Substitutions in a nanobody against an inhibitor I9 domain

A glutamate on a strand of the target sat amid a tyrosine, an arginine and an asparagine from the binder, making polar contacts with each. The target was an inhibitor I9 domain-containing protein from Agaricomycetes, and the binder was a nanobody of 118 residues. All structures and binding outcomes here were computed, and none was checked by experiment.

Target sequence: MSGKYIVVFKDHASQDQINDYVNQVTNNGGEVTQHYDTVLKGFAAEMPDHLLTSFQASDIIEYVEPDSIVTTQQ

Starting nanobody: QVQLQESGGGLVQAGGSLRLSCAGSGRISSLYRVAWFRQAPGKEREFVSSINLNTGLRVYRDSVKGRFTIARDNAANAVYLQMNSLKPEDTAVYYCAAINLPGELAYWGQGTQVTVSS

Computed backbone of the complex, before any changes:
Amino acid sequence: MSGKYIVVFKDHASQDQINDYVNQVTNNGGEVTQHYDTVLKGFAAEMPDHLLTSFQASDIIEYVEPDSIVTTQQ
Amino acid sequence: QVQLQESGGGLVQAGGSLRLSCAGSGRISSLYRVAWFRQAPGKEREFVSSINLNTGLRVYRDSVKGRFTIARDNAANAVYLQMNSLKPEDTAVYYCAAINLPGELAYWGQGTQVTVSS
């Protein structure tokens, strides 16, 4: 099962560390749909639910949450 | 356009408490998140805590967990940061930030000084 998620990293995470997680998403058949690099560092992704446990256990990820954000058209 | 005003800062002894307020001029309940950051002189701005305004989920930096509590008050159109067991290393200017969407720039308040004396 896949779901849509927002993954936000701690302020000390390097871009290389973030890219490793992007690669985990794509290597597991997911897709990163947006990248965040302003006040929040991270990404939005459609990814298999089984990645959730390992992402939530990471010491460089601040949080992972379901992507329930509605665009202006909705 | 949400504008934010912080208040509640001041001078407090170590072990003491302060409650910061982040009041919005526009309705904050439509935002993705409101977050607290802090910056000590000569240091980079760092994340402290945030609250997702749709789900109510709260996040804290590790060094403040168990000491700080973020909460919202929709009637007051505000977010609060209750800071307990304060330490000198908590000394900083505290900023609240309105985050409308995760990829957007935040709208920042002016900041409120918190000084914790030993």

Numbering ran sequentially along each chain, without an antibody scheme. The glutamate, target Glu65, formed a salt bridge with binder Arg33 and hydrogen bonds with binder Tyr32 and Asn52. CDR3 lay against target Tyr36, Thr38, Val39, Leu40 and Ile69, while the binder's framework touched Val39 and paired with the charges of target Lys10 and Asp11. Each candidate was made from the best design so far, called the reference, and compared with it.

P102L, in CDR3, sent computed binding sharply down. The proline had rested against target Tyr36 and Ile69, and with leucine the complex could not be placed reliably. Proline restricts the backbone, so its ring may have shaped the loop as well as supplying contact.

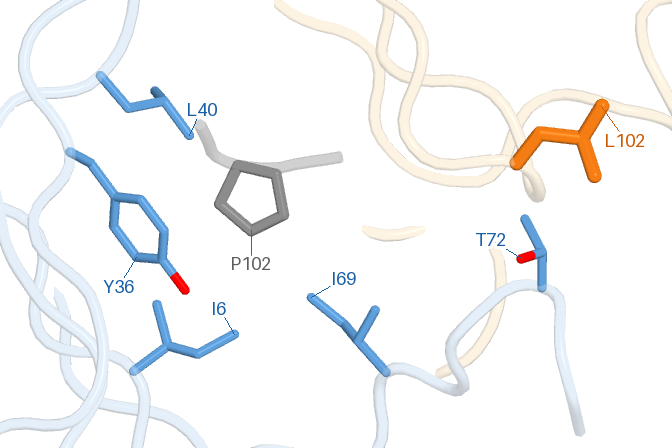
P102L is overlaid on the earlier pose near target Tyr36 and Ile69, with the old side chain gray, the new one orange and target residues blue. In every panel, a dashed line is a polar contact in that particular model; the description keeps to bonds found in a majority of the models.

Y32S/V59I/G103Y/L105F ranked worse. In CDR1, Tyr32 had lain against target Ile6, Leu40 and Ile69 and hydrogen-bonded to Tyr63 and Glu65, and serine kept none of this. Binder positions 103 and 105 let go of target Thr38, and Ile59 retained target Tyr63 but not Glu62. The pose also shifted, and no single substitution could be blamed.

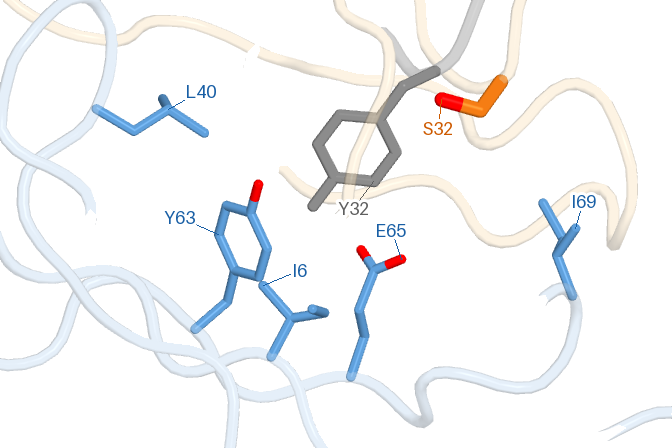
Y32S is shown with target Ile6, Leu40, Tyr63, Glu65 and Ile69.

L57A, in CDR2, was predicted to strengthen binding and became the reference. Leucine had only grazed target Glu65, and alanine made no lasting contact. Removing a greasy side chain beside a charged group may have helped, though the contacts gave no clear explanation.

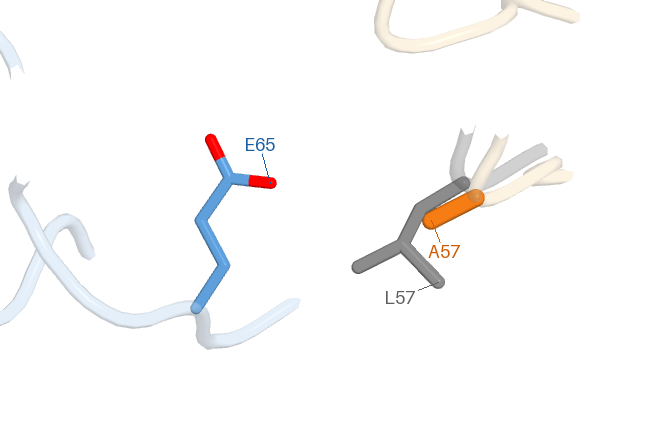
L57A is shown beside target Glu65.

With N100T, predicted affinity fell steeply. Neither residue at this CDR3 position held on to the target, yet binder Gly103, Glu104 and Leu105 all lost their contacts with target Thr38. Asparagine probably supported a loop shape that the branched threonine could not.

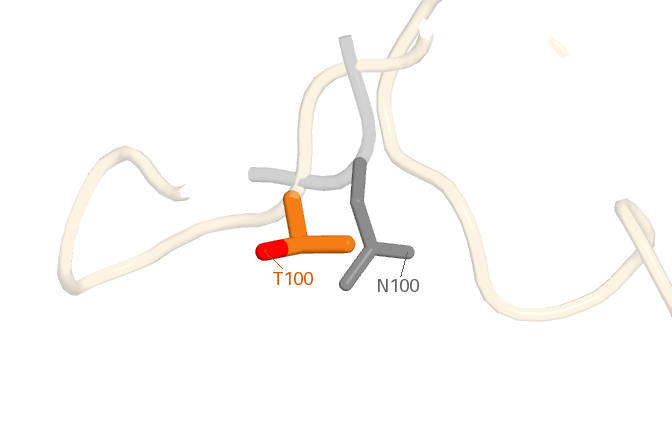
N100T is shown with no target residue near enough to draw.

E104Y was predicted to be severely damaging. The CDR3 glutamate had made a backbone hydrogen bond to target Thr38, and the tyrosine candidate had no dependable pose. Tyrosine offers the same backbone atoms, so the trouble presumably came from its bulky ring or the lost charge.

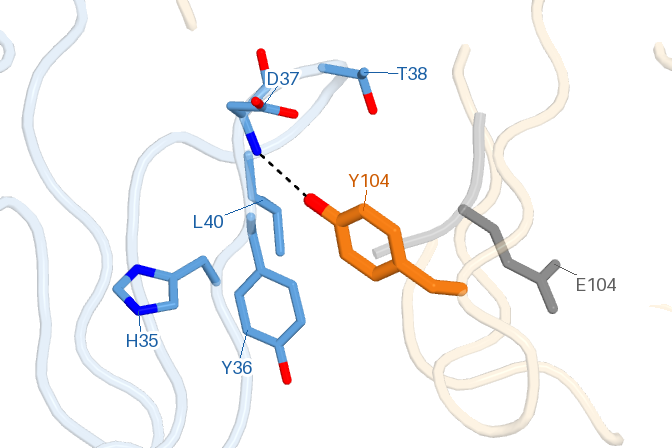
E104Y is shown near target His35, Tyr36, Asp37 and Thr38.

Next along the loop, L105Q ranked far worse. Leucine had leaned on target Thr38, whereas glutamine left the binder's placement uncertain. A longer side chain ending in an amide may have been a poor partner for the threonine's methyl group.

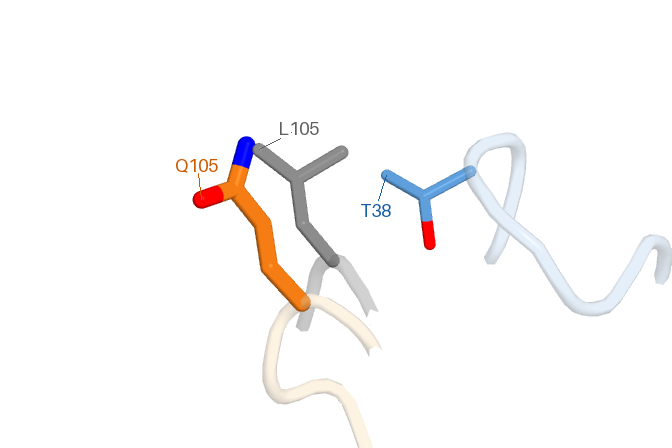
L105Q is overlaid on the earlier pose beside target Thr38.

N54F, in CDR2, lowered computed binding. Asparagine had just brushed target Ser68, and phenylalanine reached target Ile69. That hydrophobic pairing looked reasonable and did not explain the decline, a reminder that an added contact need not improve a design.

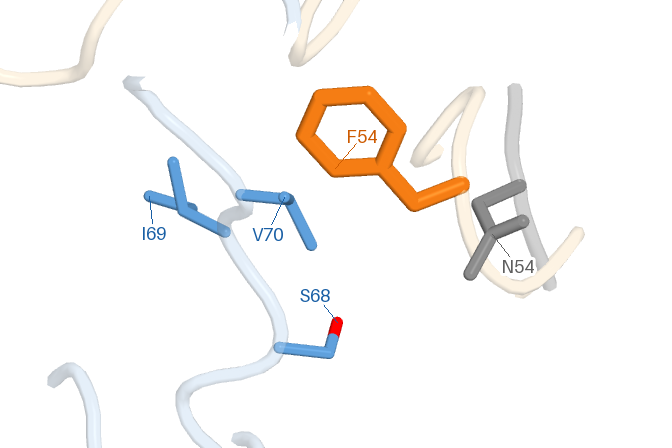
N54F is shown with target Ser68, Ile69 and Val70.

P102Y was predicted to weaken binding greatly. The proline's fit against target Tyr36 and Ile69 gave way to an unresolved pose. An aromatic and an aliphatic replacement had now fared alike, suggesting that hydrophobic bulk could not stand in for a compact, rigid ring.

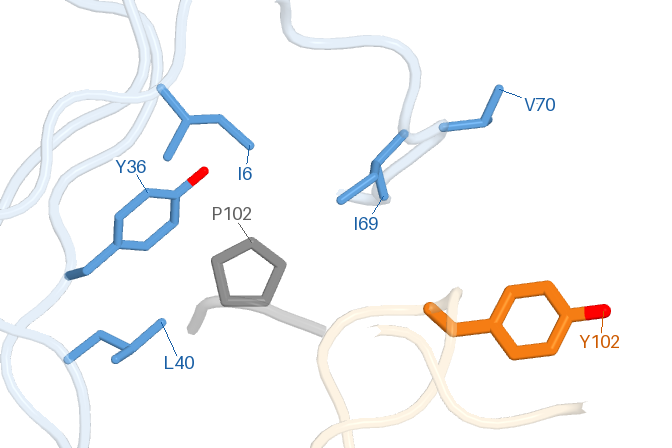
P102Y is overlaid on the earlier pose near target Ile6, Tyr36 and Ile69.

V59L brought a large fall in predicted affinity. This CDR2 valine had sat against target Glu62 and Tyr63, and leucine yielded no trustworthy complex. Together with isoleucine's loss of the Glu62 contact in the earlier combination, this hinted at little room for a larger side chain.

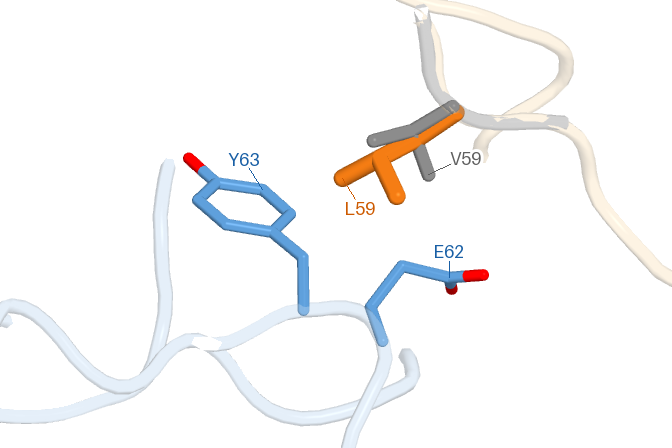
V59L is overlaid on the earlier pose beside target Glu62 and Tyr63.

N54G was predicted to be tolerated, ranking about level with the reference, which stayed in place. The faint touch on target Ser68 disappeared at no evident cost. Position 54 thus seemed to need no side chain, although it had not welcomed phenylalanine.

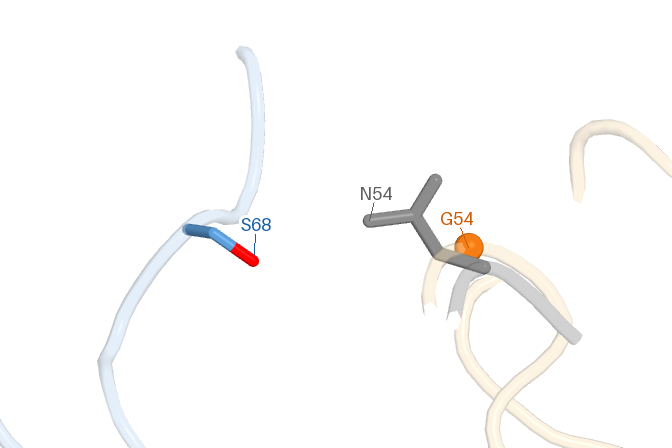
N54G is shown beside target Ser68.

Computed binding went up with I28L/L53E/E104D/L105T, and these substitutions joined L57A in the reference. Positions 28 in CDR1 and 53 in CDR2 had no stable target contact before or after. In CDR3, Asp104 kept the backbone hydrogen bond to target Thr38 and Thr105 still nestled against it, while binder Ile99 lost its contact with target Val39. Shorter side chains may have fitted better around Thr38, with threonine retaining a methyl group for packing, but no candidate isolated the source of the gain.

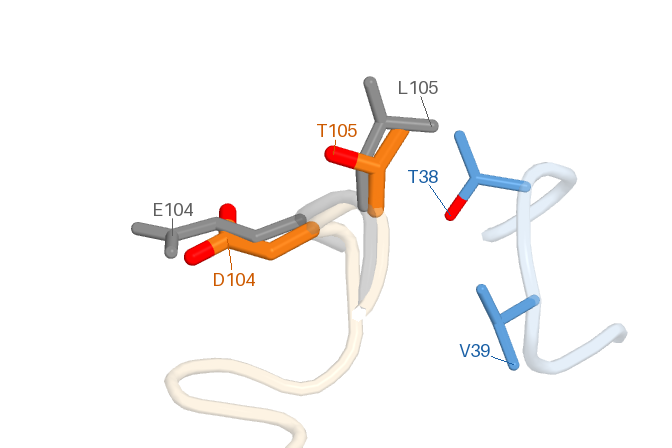
E104D/L105T is shown with target Thr38 and Val39.

Y32K ranked far below the new reference. Tyrosine had covered target Ile6 and Leu40 while hydrogen-bonding to Tyr63 and Glu65, and lysine gave no reliable arrangement. A positive charge might have seemed a natural partner for Glu65, but lysine, like serine earlier, lacked the ring that probably presented a hydroxyl at the proper distance.

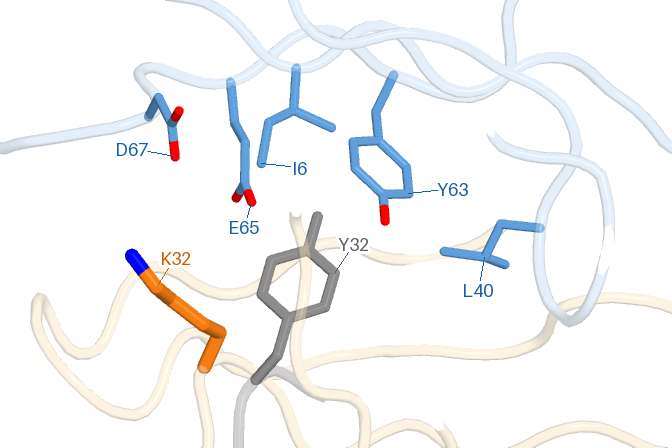
Y32K is shown among target Ile6, Leu40, Tyr63, Glu65 and Asp67.

Predicted affinity fell with D104G. The backbone hydrogen bond to target Thr38 survived, but binder Thr105 came away from Thr38 and binder Tyr32 from target Leu40. A new contact between binder Pro102 and target Ile6 did not compensate. Glycine may have loosened the loop, so a modest acidic side chain appeared preferable both to none and to tyrosine.

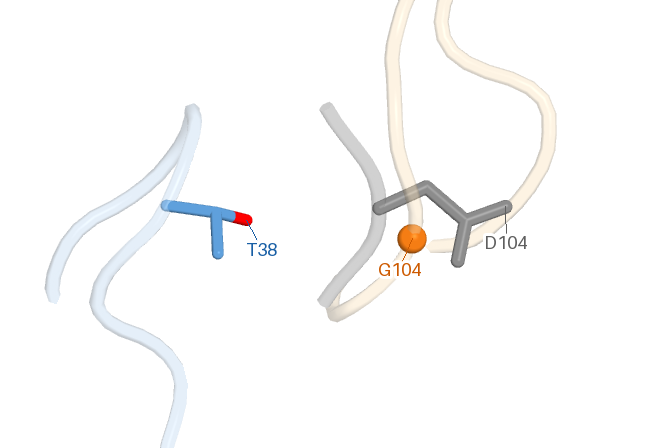
D104G is shown beside target Thr38.

G103N was predicted to be advantageous and was carried forward. Glycine's backbone hydrogen bond to target Thr38 vanished, and asparagine made no persistent contact of its own. Elsewhere, binder Leu101 gained target Ile6 and Tyr36, and binder Ile99 recovered target Val39. Binder Tyr32 gave up target Ile6 and Leu40, and binder Arg33 lost a hydrogen bond to target Tyr63. The benefit was probably indirect, with CDR3 settling more fully onto the hydrophobic surface.

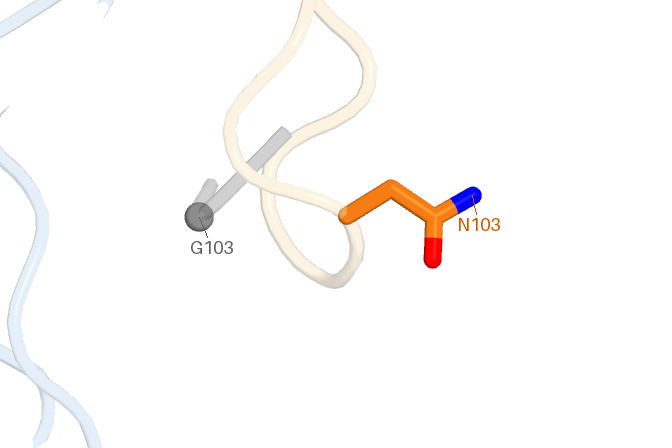
G103N is shown with the old binder overlaid on the new pose and no target residue close enough to draw.

L101V cut computed binding sharply. This CDR3 leucine had spanned target Ile6, Tyr36 and Ile69, whereas valine touched only Tyr36. Both side chains are hydrophobic, so the likely difference was reach, valine being a carbon shorter.

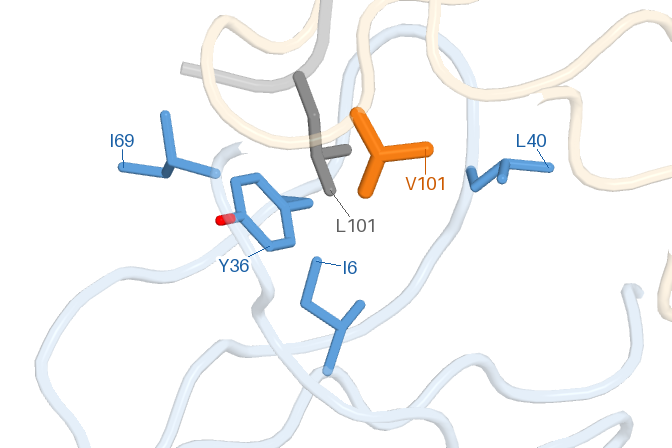
L101V is shown with target Ile6, Tyr36, Leu40 and Ile69.

R33Y/N54I/L101I/P102G ranked much worse, and its pose could not be established. It removed the arginine that paired with target Glu65, reshaped the leucine on the hydrophobic patch, and replaced a proline that by then touched target Ile69 and made a backbone hydrogen bond to target Gln34. Binder Asn54 had only skimmed target Ser68. Several of these changes were plausible causes, and their effects could not be separated.

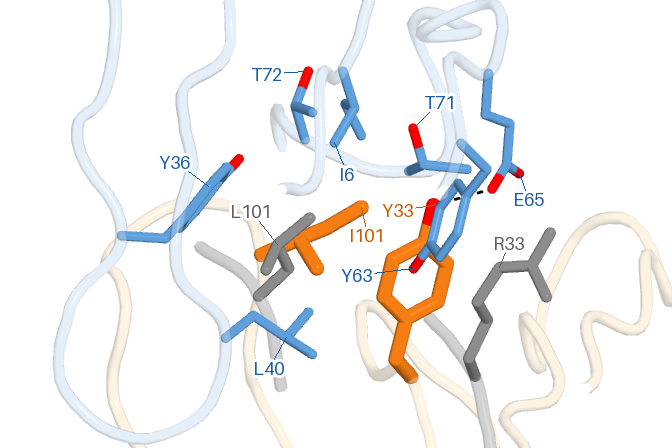
R33Y/L101I is shown with target Ile6, Tyr36, Leu40, Tyr63 and Glu65.

The best design overall was the reference established by G103N, carrying I28L/L53E/L57A/G103N/E104D/L105T. It ranked far better than the start, and its interface was predicted with confidence.

Final nanobody: QVQLQESGGGLVQAGGSLRLSCAGSGRLSSLYRVAWFRQAPGKEREFVSSINENTGARVYRDSVKGRFTIARDNAANAVYLQMNSLKPEDTAVYYCAAINLPNDTAYWGQGTQVTVSS

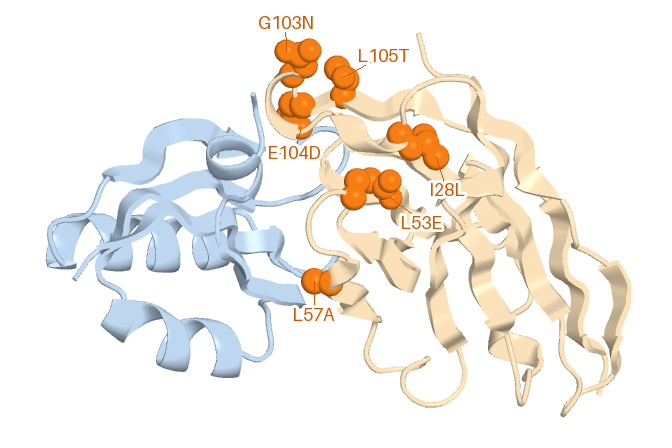
The whole final complex is shown with the target pale blue, the binder pale orange and the side chains that differ from the start as orange spheres.

At target Tyr63 and Glu65, the predictions favored a binder with Tyr32 hydrogen-bonding to both, Arg33 and Asn52 engaging the glutamate, and a compact Val59 against the tyrosine. Over target Ile6, Tyr36 and Ile69, they favored the reach of binder Leu101 beside a rigid Pro102. Along the target's loop from Asp37 to Leu40, the best design used a short Asp104 to hydrogen-bond with the backbone of Asp37 and Thr38, despite the nearby like charge, and covered Val39 with hydrophobic binder residues Phe37, Ile99 and Ala106. Framework salt bridges from Arg61 to target Asp11 and from Asp62 to target Lys10 persisted, though they were never varied.

The predictions also favored several binder residues that made no steady contact: asparagine at 100 and 103, probably for loop shape, and a small alanine at 57. They argued against added bulk at 54, 59 or 102, a shorter side chain at 101, lysine at 32, glutamine at 105, and either tyrosine or glycine at 104. Even a swap between valine and leucine carried a large predicted cost where this surface called for a particular length.